Q: A tryptophan sits beside an aspartate on one helix of my target, a barstar family protein from Prevotella communis. What would a nanobody need to bind there?

The target: MASMKNMSEISFVSEFLHPTDSSSYYADILVVDSKDGLFEELNSKLAFPYFGFNWDALWDLYCDFHWIEQRYINIYHQGITQMPFHELSVYLGIVVDSCEERKNYSQHNVHFIFNSNEKDFIMDVIKKKQ

The starting nanobody: QVQLVESGGGLVQAGGSLRLSCAASGRSFSKYSSGWFRQAPGKEREFVAVVERPGSITDYAHSVKGRFTISRDNAKNTVYLQMNSLKPEDTAVYYCAVGRDFSDESDIKYWGQGTQVTVSS

This is the structural model for those sequences.
Amino acid sequence: MASMKNMSEISFVSEFLHPTDSSSYYADILVVDSKDGLFEELNSKLAFPYFGFNWDALWDLYCDFHWIEQRYINIYHQGITQMPFHELSVYLGIVVDSCEERKNYSQHNVHFIFNSNEKDFIMDVIKKKQ
Amino acid sequence: QVQLVESGGGLVQAGGSLRLSCAASGRSFSKYSSGWFRQAPGKEREFVAVVERPGSITDYAHSVKGRFTISRDNAKNTVYLQMNSLKPEDTAVYYCAVGRDFSDESDIKYWGQGTQVTVSS
């Protein structure tokens, strides 16, 4: 059940809706097929203030979104399962771990949202990291 | 913060064995992969072995498979490299490493200072 609490910030949807809300930030990550493609999309759509283009740099940014004013941060992933399995596995590990890390120190509510068509594959990858 | 201290290096005859240890001080490194790289004189640093974040998945460079065994003790924040059937070409400085992904050195967060392993013929 601890993994279910960590998963409350991870969801799967069939449509990426952006309700008008001044307290919400929306990042739409286009379909990506590589680590580099993912990093370019994240850097652009989340407006990273400084990004070293490596997994450790991403970890640091995902633990503290200090440059974003809005309380709610919604990161929509249109498609990521075309990434090589190893790269996808590392990314999803960072996603899950960052949710746990932010529990005690974050002034943001961060939601990682994925395409429902990819749910079974993504959940399988997450389970293997447990 | 994680600070890494290697030990167990030395001089050994070909065919012999050594066990390297890398103790992490400070925070637990249970959320990281941990492992070893090595650098022989005049060569680029190369991957040797990793134990991945879940603690049970391991991978090895082809040149050491079957001879080296990596293990991790999370309670002691320590990673070990058991090196058997050593060859002169294993001579190198061995670096402990902790990071998210061992396929790219830019994803290594912490490096040890290195310990010398010398295998005499």

A: Every structure and binding outcome here is computed, with none measured. Numbering runs sequentially along each chain, not by an antibody scheme. Each round makes swaps in the parent, the best design so far.

Q: The starting nanobody has no reliable placement on the target, so its CDR3 residue Asp107 has no known partner. Before I order Asp107 to Tyr, does it hurt binding?

A: Yes, predicted binding suffers. The variant cannot be placed reliably either, so contacts offer no explanation.

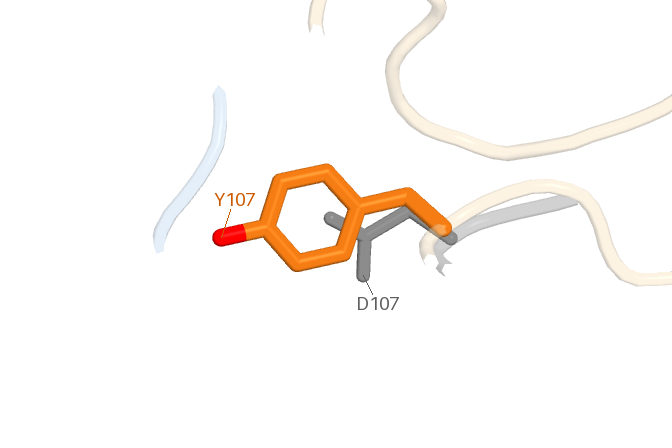
Asp107 to Tyr, with the old binder laid onto the new pose, the old side chain gray and the new orange; target residues, blue elsewhere, are too distant to draw. Only one of the repeated predictions is pictured each time, with dashes for its possible hydrogen bonds; the text goes by what most predictions agree on, which may be fewer bonds.

Q: Lys109, also in CDR3, likewise has no known partner. If Lys109 to Arg were built, would it beat the parent?

A: Most likely, yes, and it becomes the parent. A credible pose appears, with Arg109 resting against the target's Asp56 and forming salt bridges to Asp56 and Asp60. Arginine's broad, flat tip probably spans these acids better than lysine's amine.

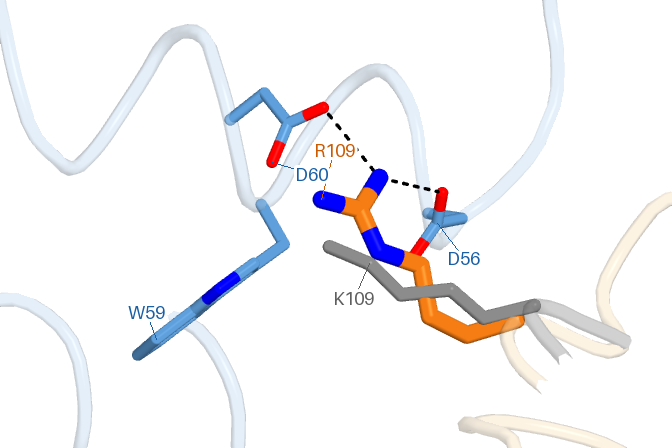
Lys109 to Arg, with target Asp56, Trp59 and Asp60.

Q: In that pose, Lys31 of CDR1 lies against target Asp97, and Glu52 of CDR2 grazes target His86. Is binding lower or higher after Lys31 to Arg with Glu52 to Asn?

A: Much lower, by prediction, and the placement becomes uncertain. The old contacts do not explain so large a drop, and neither swap can be singled out.

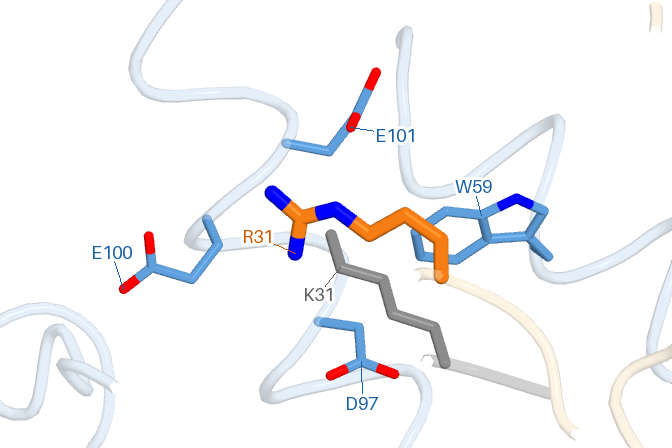
Lys31 to Arg, with target Trp59, Asp97, Glu100 and Glu101.

Q: Asp101 in CDR3 nestles among the target's Trp55, His86 and Val90, hydrogen bonding to the first two. Does Asp101 to Val hurt?

A: Yes, predicted binding suffers badly, and no dependable pose remains. Valine's side chain cannot make those hydrogen bonds, which probably help seat the loop.

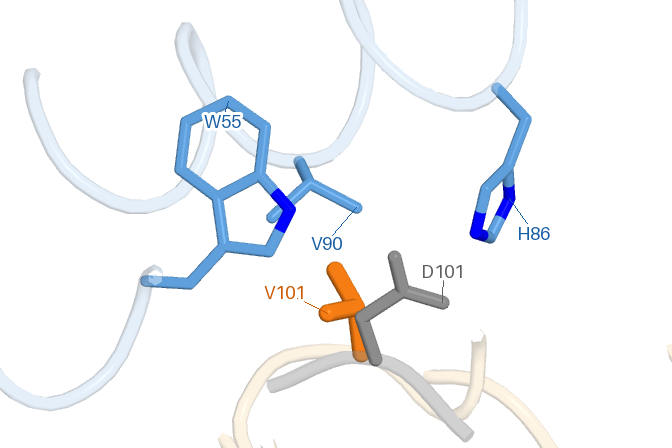
Asp101 to Val, laid onto the earlier design's pose, with target Trp55, His86 and Val90.

Q: The binder's Asp107 now forms a salt bridge with target Lys35, touches Asn54 and Trp55, and hydrogen bonds to the Trp55 backbone. Would Asp107 to Tyr beat this parent?

A: Probably not; it would fall far short. The complex loses its defined arrangement, plausibly because a bulky, neutral ring cannot replace a small acid against the target's backbone.

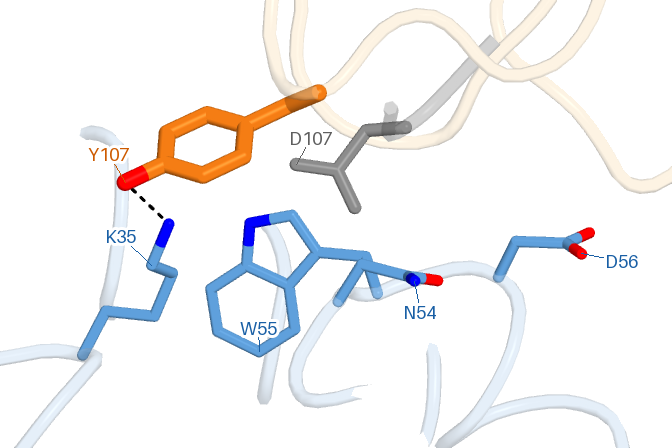
Asp107 to Tyr, with target Lys35, Asn54, Trp55 and Asp56.

Q: Starting from those same contacts, is binding lower or higher after Asp107 to Leu?

A: Far lower in the model, again without a trustworthy pose. Leucine is nearer aspartate's size, so losing the polar group seems to matter beyond any added bulk.

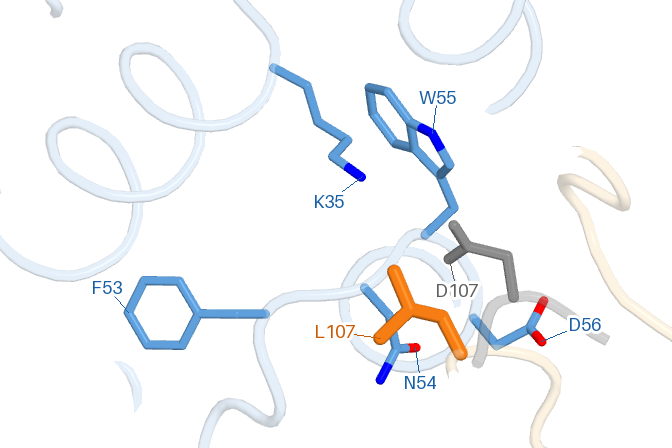
Asp107 to Leu, with target Lys35, Phe53, Asn54, Trp55 and Asp56.

Q: The binder's Asp101 hydrogen bonds to target Trp55 and His86. Before I order Asp101 to Glu, does it hurt?

A: Yes, predicted binding drops and the placement is unresolved. The loss is milder than with valine, suggesting that the acid helps but its reach matters too.

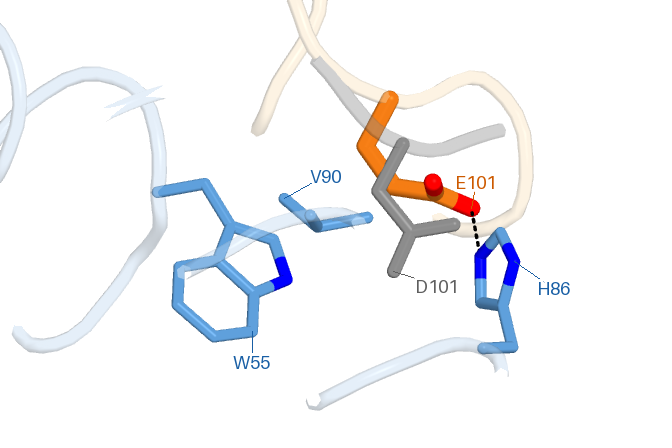
Asp101 to Glu, with target Trp55, His86 and Val90.

Q: Arg53 in CDR2 pairs with target Asp97 and hydrogen bonds to the backbone of Lys129, near that lysine's like charge. The binder's Arg109 bridges target Asp56 and Asp60. Would Arg53 to Trp with Arg109 to Lys beat the parent?

A: Probably not; it would trail by a wide margin, with no settled pose. Undoing the earlier gain at 109 likely contributes, and tryptophan cannot form a salt bridge, but their shares are unknown.

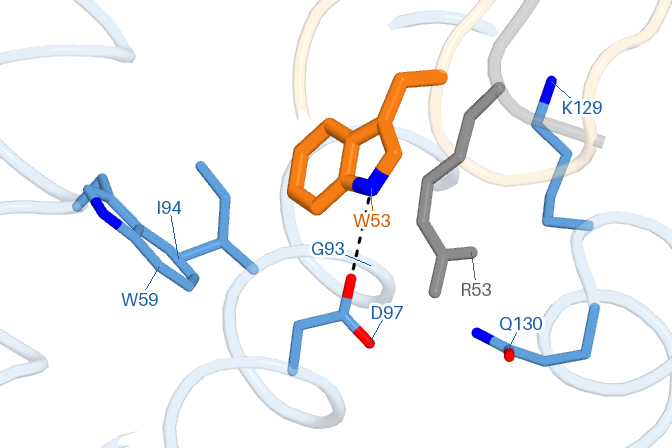
Arg53 to Trp, with target residues including Trp59, Ile94, Asp97 and Lys129.

Q: The binder's Arg53 pairs with target Asp97, while Ser106 in CDR3 only brushes target Asn54. Is binding lower or higher after Arg53 to Leu with Ser106 to Ile?

A: Much lower, as computed, and the nanobody cannot be placed with confidence. Losing the charge at 53 is again a plausible cause, though Ile106 could also be responsible.

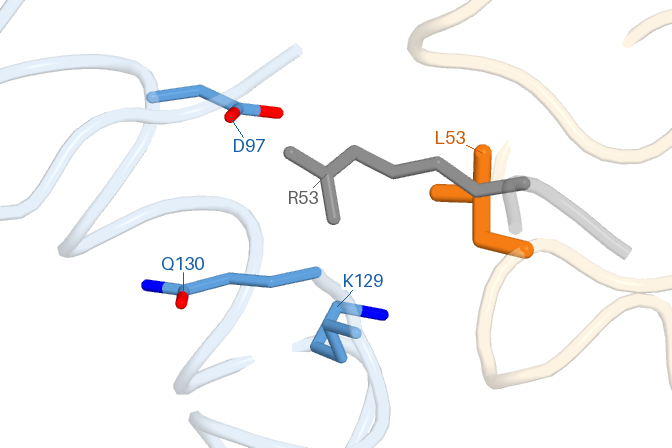
Arg53 to Leu, with target Asp97, Lys129 and Gln130.

Q: In CDR1, Lys31 leans on target Asp97 and Tyr32 hardly reaches target Trp59. Does Lys31 to Tyr with Tyr32 to Phe hurt?

A: No, it is predicted to help, and both swaps enter the parent. Tyr31 lies against the target's Trp59, Asp97 and Glu101, hydrogen bonding to the Glu101 backbone, while Phe32 settles onto Trp59. Covering that tryptophan with aromatic rings probably helps, though the credit belongs to the pair.

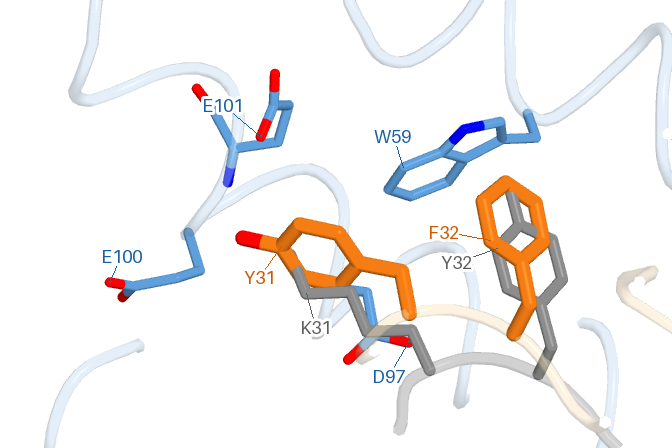
Lys31 to Tyr and Tyr32 to Phe, with target Trp59, Asp97, Glu100 and Glu101.

Q: The binder's Asp107 still meets target Lys35 and Asn54, and now hydrogen bonds to the backbones of Trp55 and Asp56. Would Asp107 to Glu beat the parent?

A: Probably not; it would fall short. Glu107 keeps most contacts but loses the Asp56 bond. Elsewhere, the binder's Pro54, Arg100 and Asp104 gain contacts with target Lys129, Trp55 and Lys35, respectively, yet these do not compensate. The longer acid may fit less neatly.

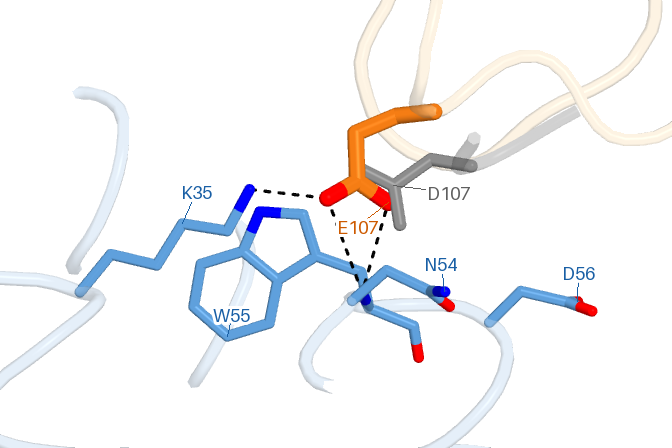
Asp107 to Glu, with target Lys35, Asn54, Trp55 and Asp56.

Q: The binder's Tyr31 touches target Trp59, Asp97 and Glu101, and its Asp107 holds that same stretch of backbone. Is binding lower or higher after Tyr31 to Phe with Asp107 to Glu?

A: Lower, by prediction. Phe31 keeps those neighbours and adds target Glu100, but loses the hydrogen bond to Glu101. Glu107 retains the Asp56 bond here, so that bond may not explain its earlier cost. Since Glu107 already hurts alone, the hydroxyl's value remains unclear.

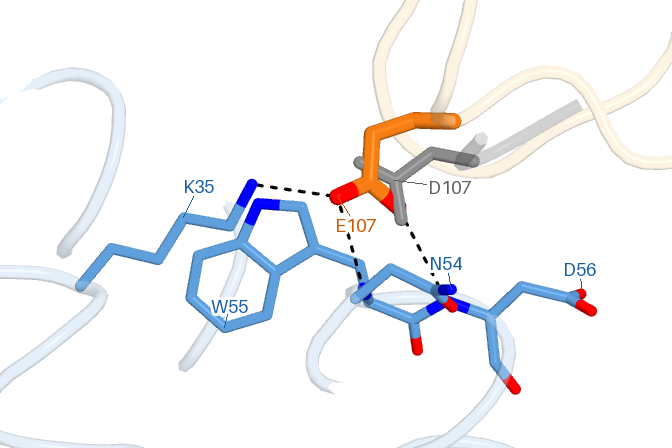
Asp107 to Glu in the double swap, with target Lys35, Asn54, Trp55 and Asp56.

Q: The binder's Arg53 rests on target Asp97 in a salt bridge. Before I order Arg53 to Lys, does it hurt?

A: No, it is essentially neutral in the model, and the parent keeps arginine. Lysine makes the same contacts, suggesting that positive charge matters more here than shape.

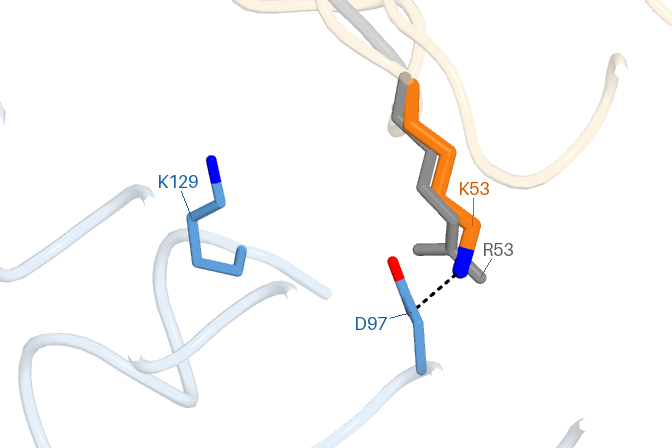
Arg53 to Lys, with target Asp97 and Lys129.

Q: The binder's Phe32 touches target Trp59, and Arg100 in CDR3 lies along target Trp59 and Ile94 while pairing with Asp97. Would Phe32 to Ile with Arg100 to Phe beat the parent?

A: Probably not; it would fall short. Phe100 meets the target's Trp55, Asp56, Trp59, Val90 and Ile94, but the salt bridge goes and Ile32 finds no lasting partner. The nanobody shifts: its Phe29 and Ser30 reach target Trp59 and Asp97, while its Tyr31 loses its packing. That disruption may outweigh the gains, though either swap could cause it.

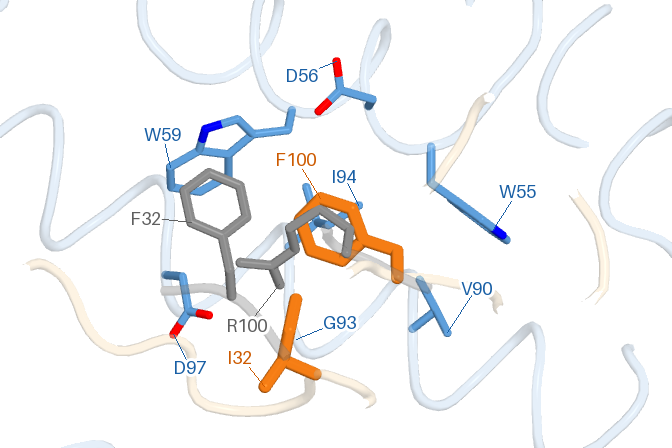
Arg100 to Phe and Phe32 to Ile, with target residues including Trp55, Trp59, Ile94 and Asp97.

Q: With the binder's Arg100 still against target Trp59, Ile94 and Asp97, is binding lower or higher after Arg100 to Lys?

A: Higher, as predicted, so it becomes the parent. Lys100 stays against Trp59 and Ile94 without the Asp97 salt bridge, and the binder's Asp107 loses its bridge to target Lys35. The contacts do not explain the gain; perhaps the slimmer side chain fits more easily.

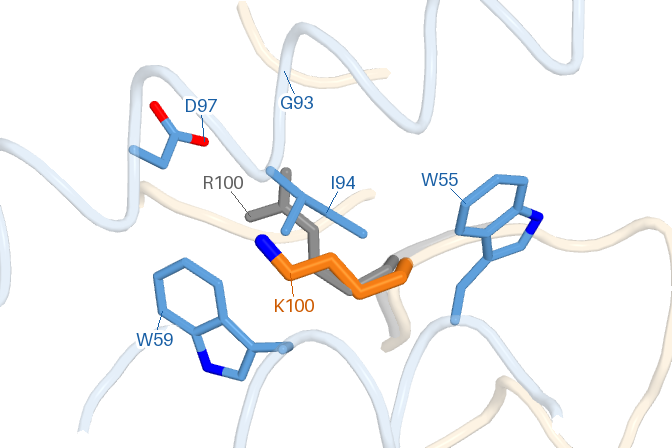
Arg100 to Lys, with target Trp55, Trp59, Gly93, Ile94 and Asp97.

Q: Which design comes out best overall?

A: The one carrying Lys31 to Tyr, Tyr32 to Phe, Arg100 to Lys and Lys109 to Arg. It is predicted to bind far better than the start, with moderate confidence in the interface.

Its sequence: QVQLVESGGGLVQAGGSLRLSCAASGRSFSYFSSGWFRQAPGKEREFVAVVERPGSITDYAHSVKGRFTISRDNAKNTVYLQMNSLKPEDTAVYYCAVGKDFSDESDIRYWGQGTQVTVSS

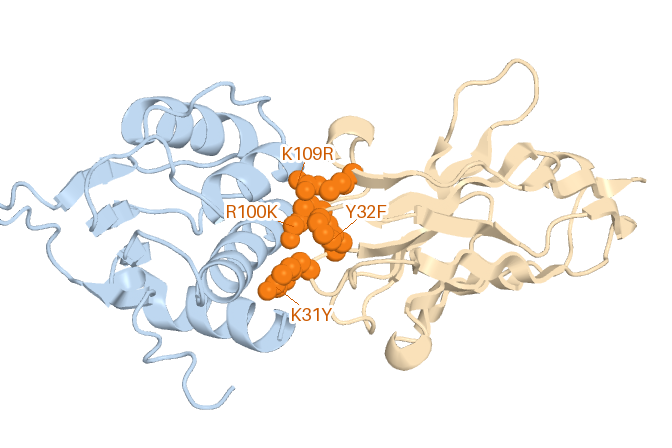
The whole final complex, with the target pale blue, the binder pale orange and side chains that differ from the start as orange spheres.

Q: What does this target want from a binder?

A: The predictions favor surrounding the target's Trp59 with aromatic rings at binder positions 31 and 32 and a lysine at 100. They also favor positive charges facing the target's acids: arginine at 109 for Asp56 and Asp60, and arginine or lysine at 53 for Asp97. The binder's Arg27 and Glu52 pair with target Glu101 and Lys129, respectively, though no round isolates their value.

At binder positions 101 and 107, the predictions favor short aspartates, hydrogen bonded respectively to target His86 and to the backbone of Trp55 and Asp56. They argue against making either one hydrophobic or lengthening it to glutamate, and against lysine at 109. Paired swaps suggest, less firmly, avoiding a neutral residue at 53 or isoleucine at 32 alongside phenylalanine at 100.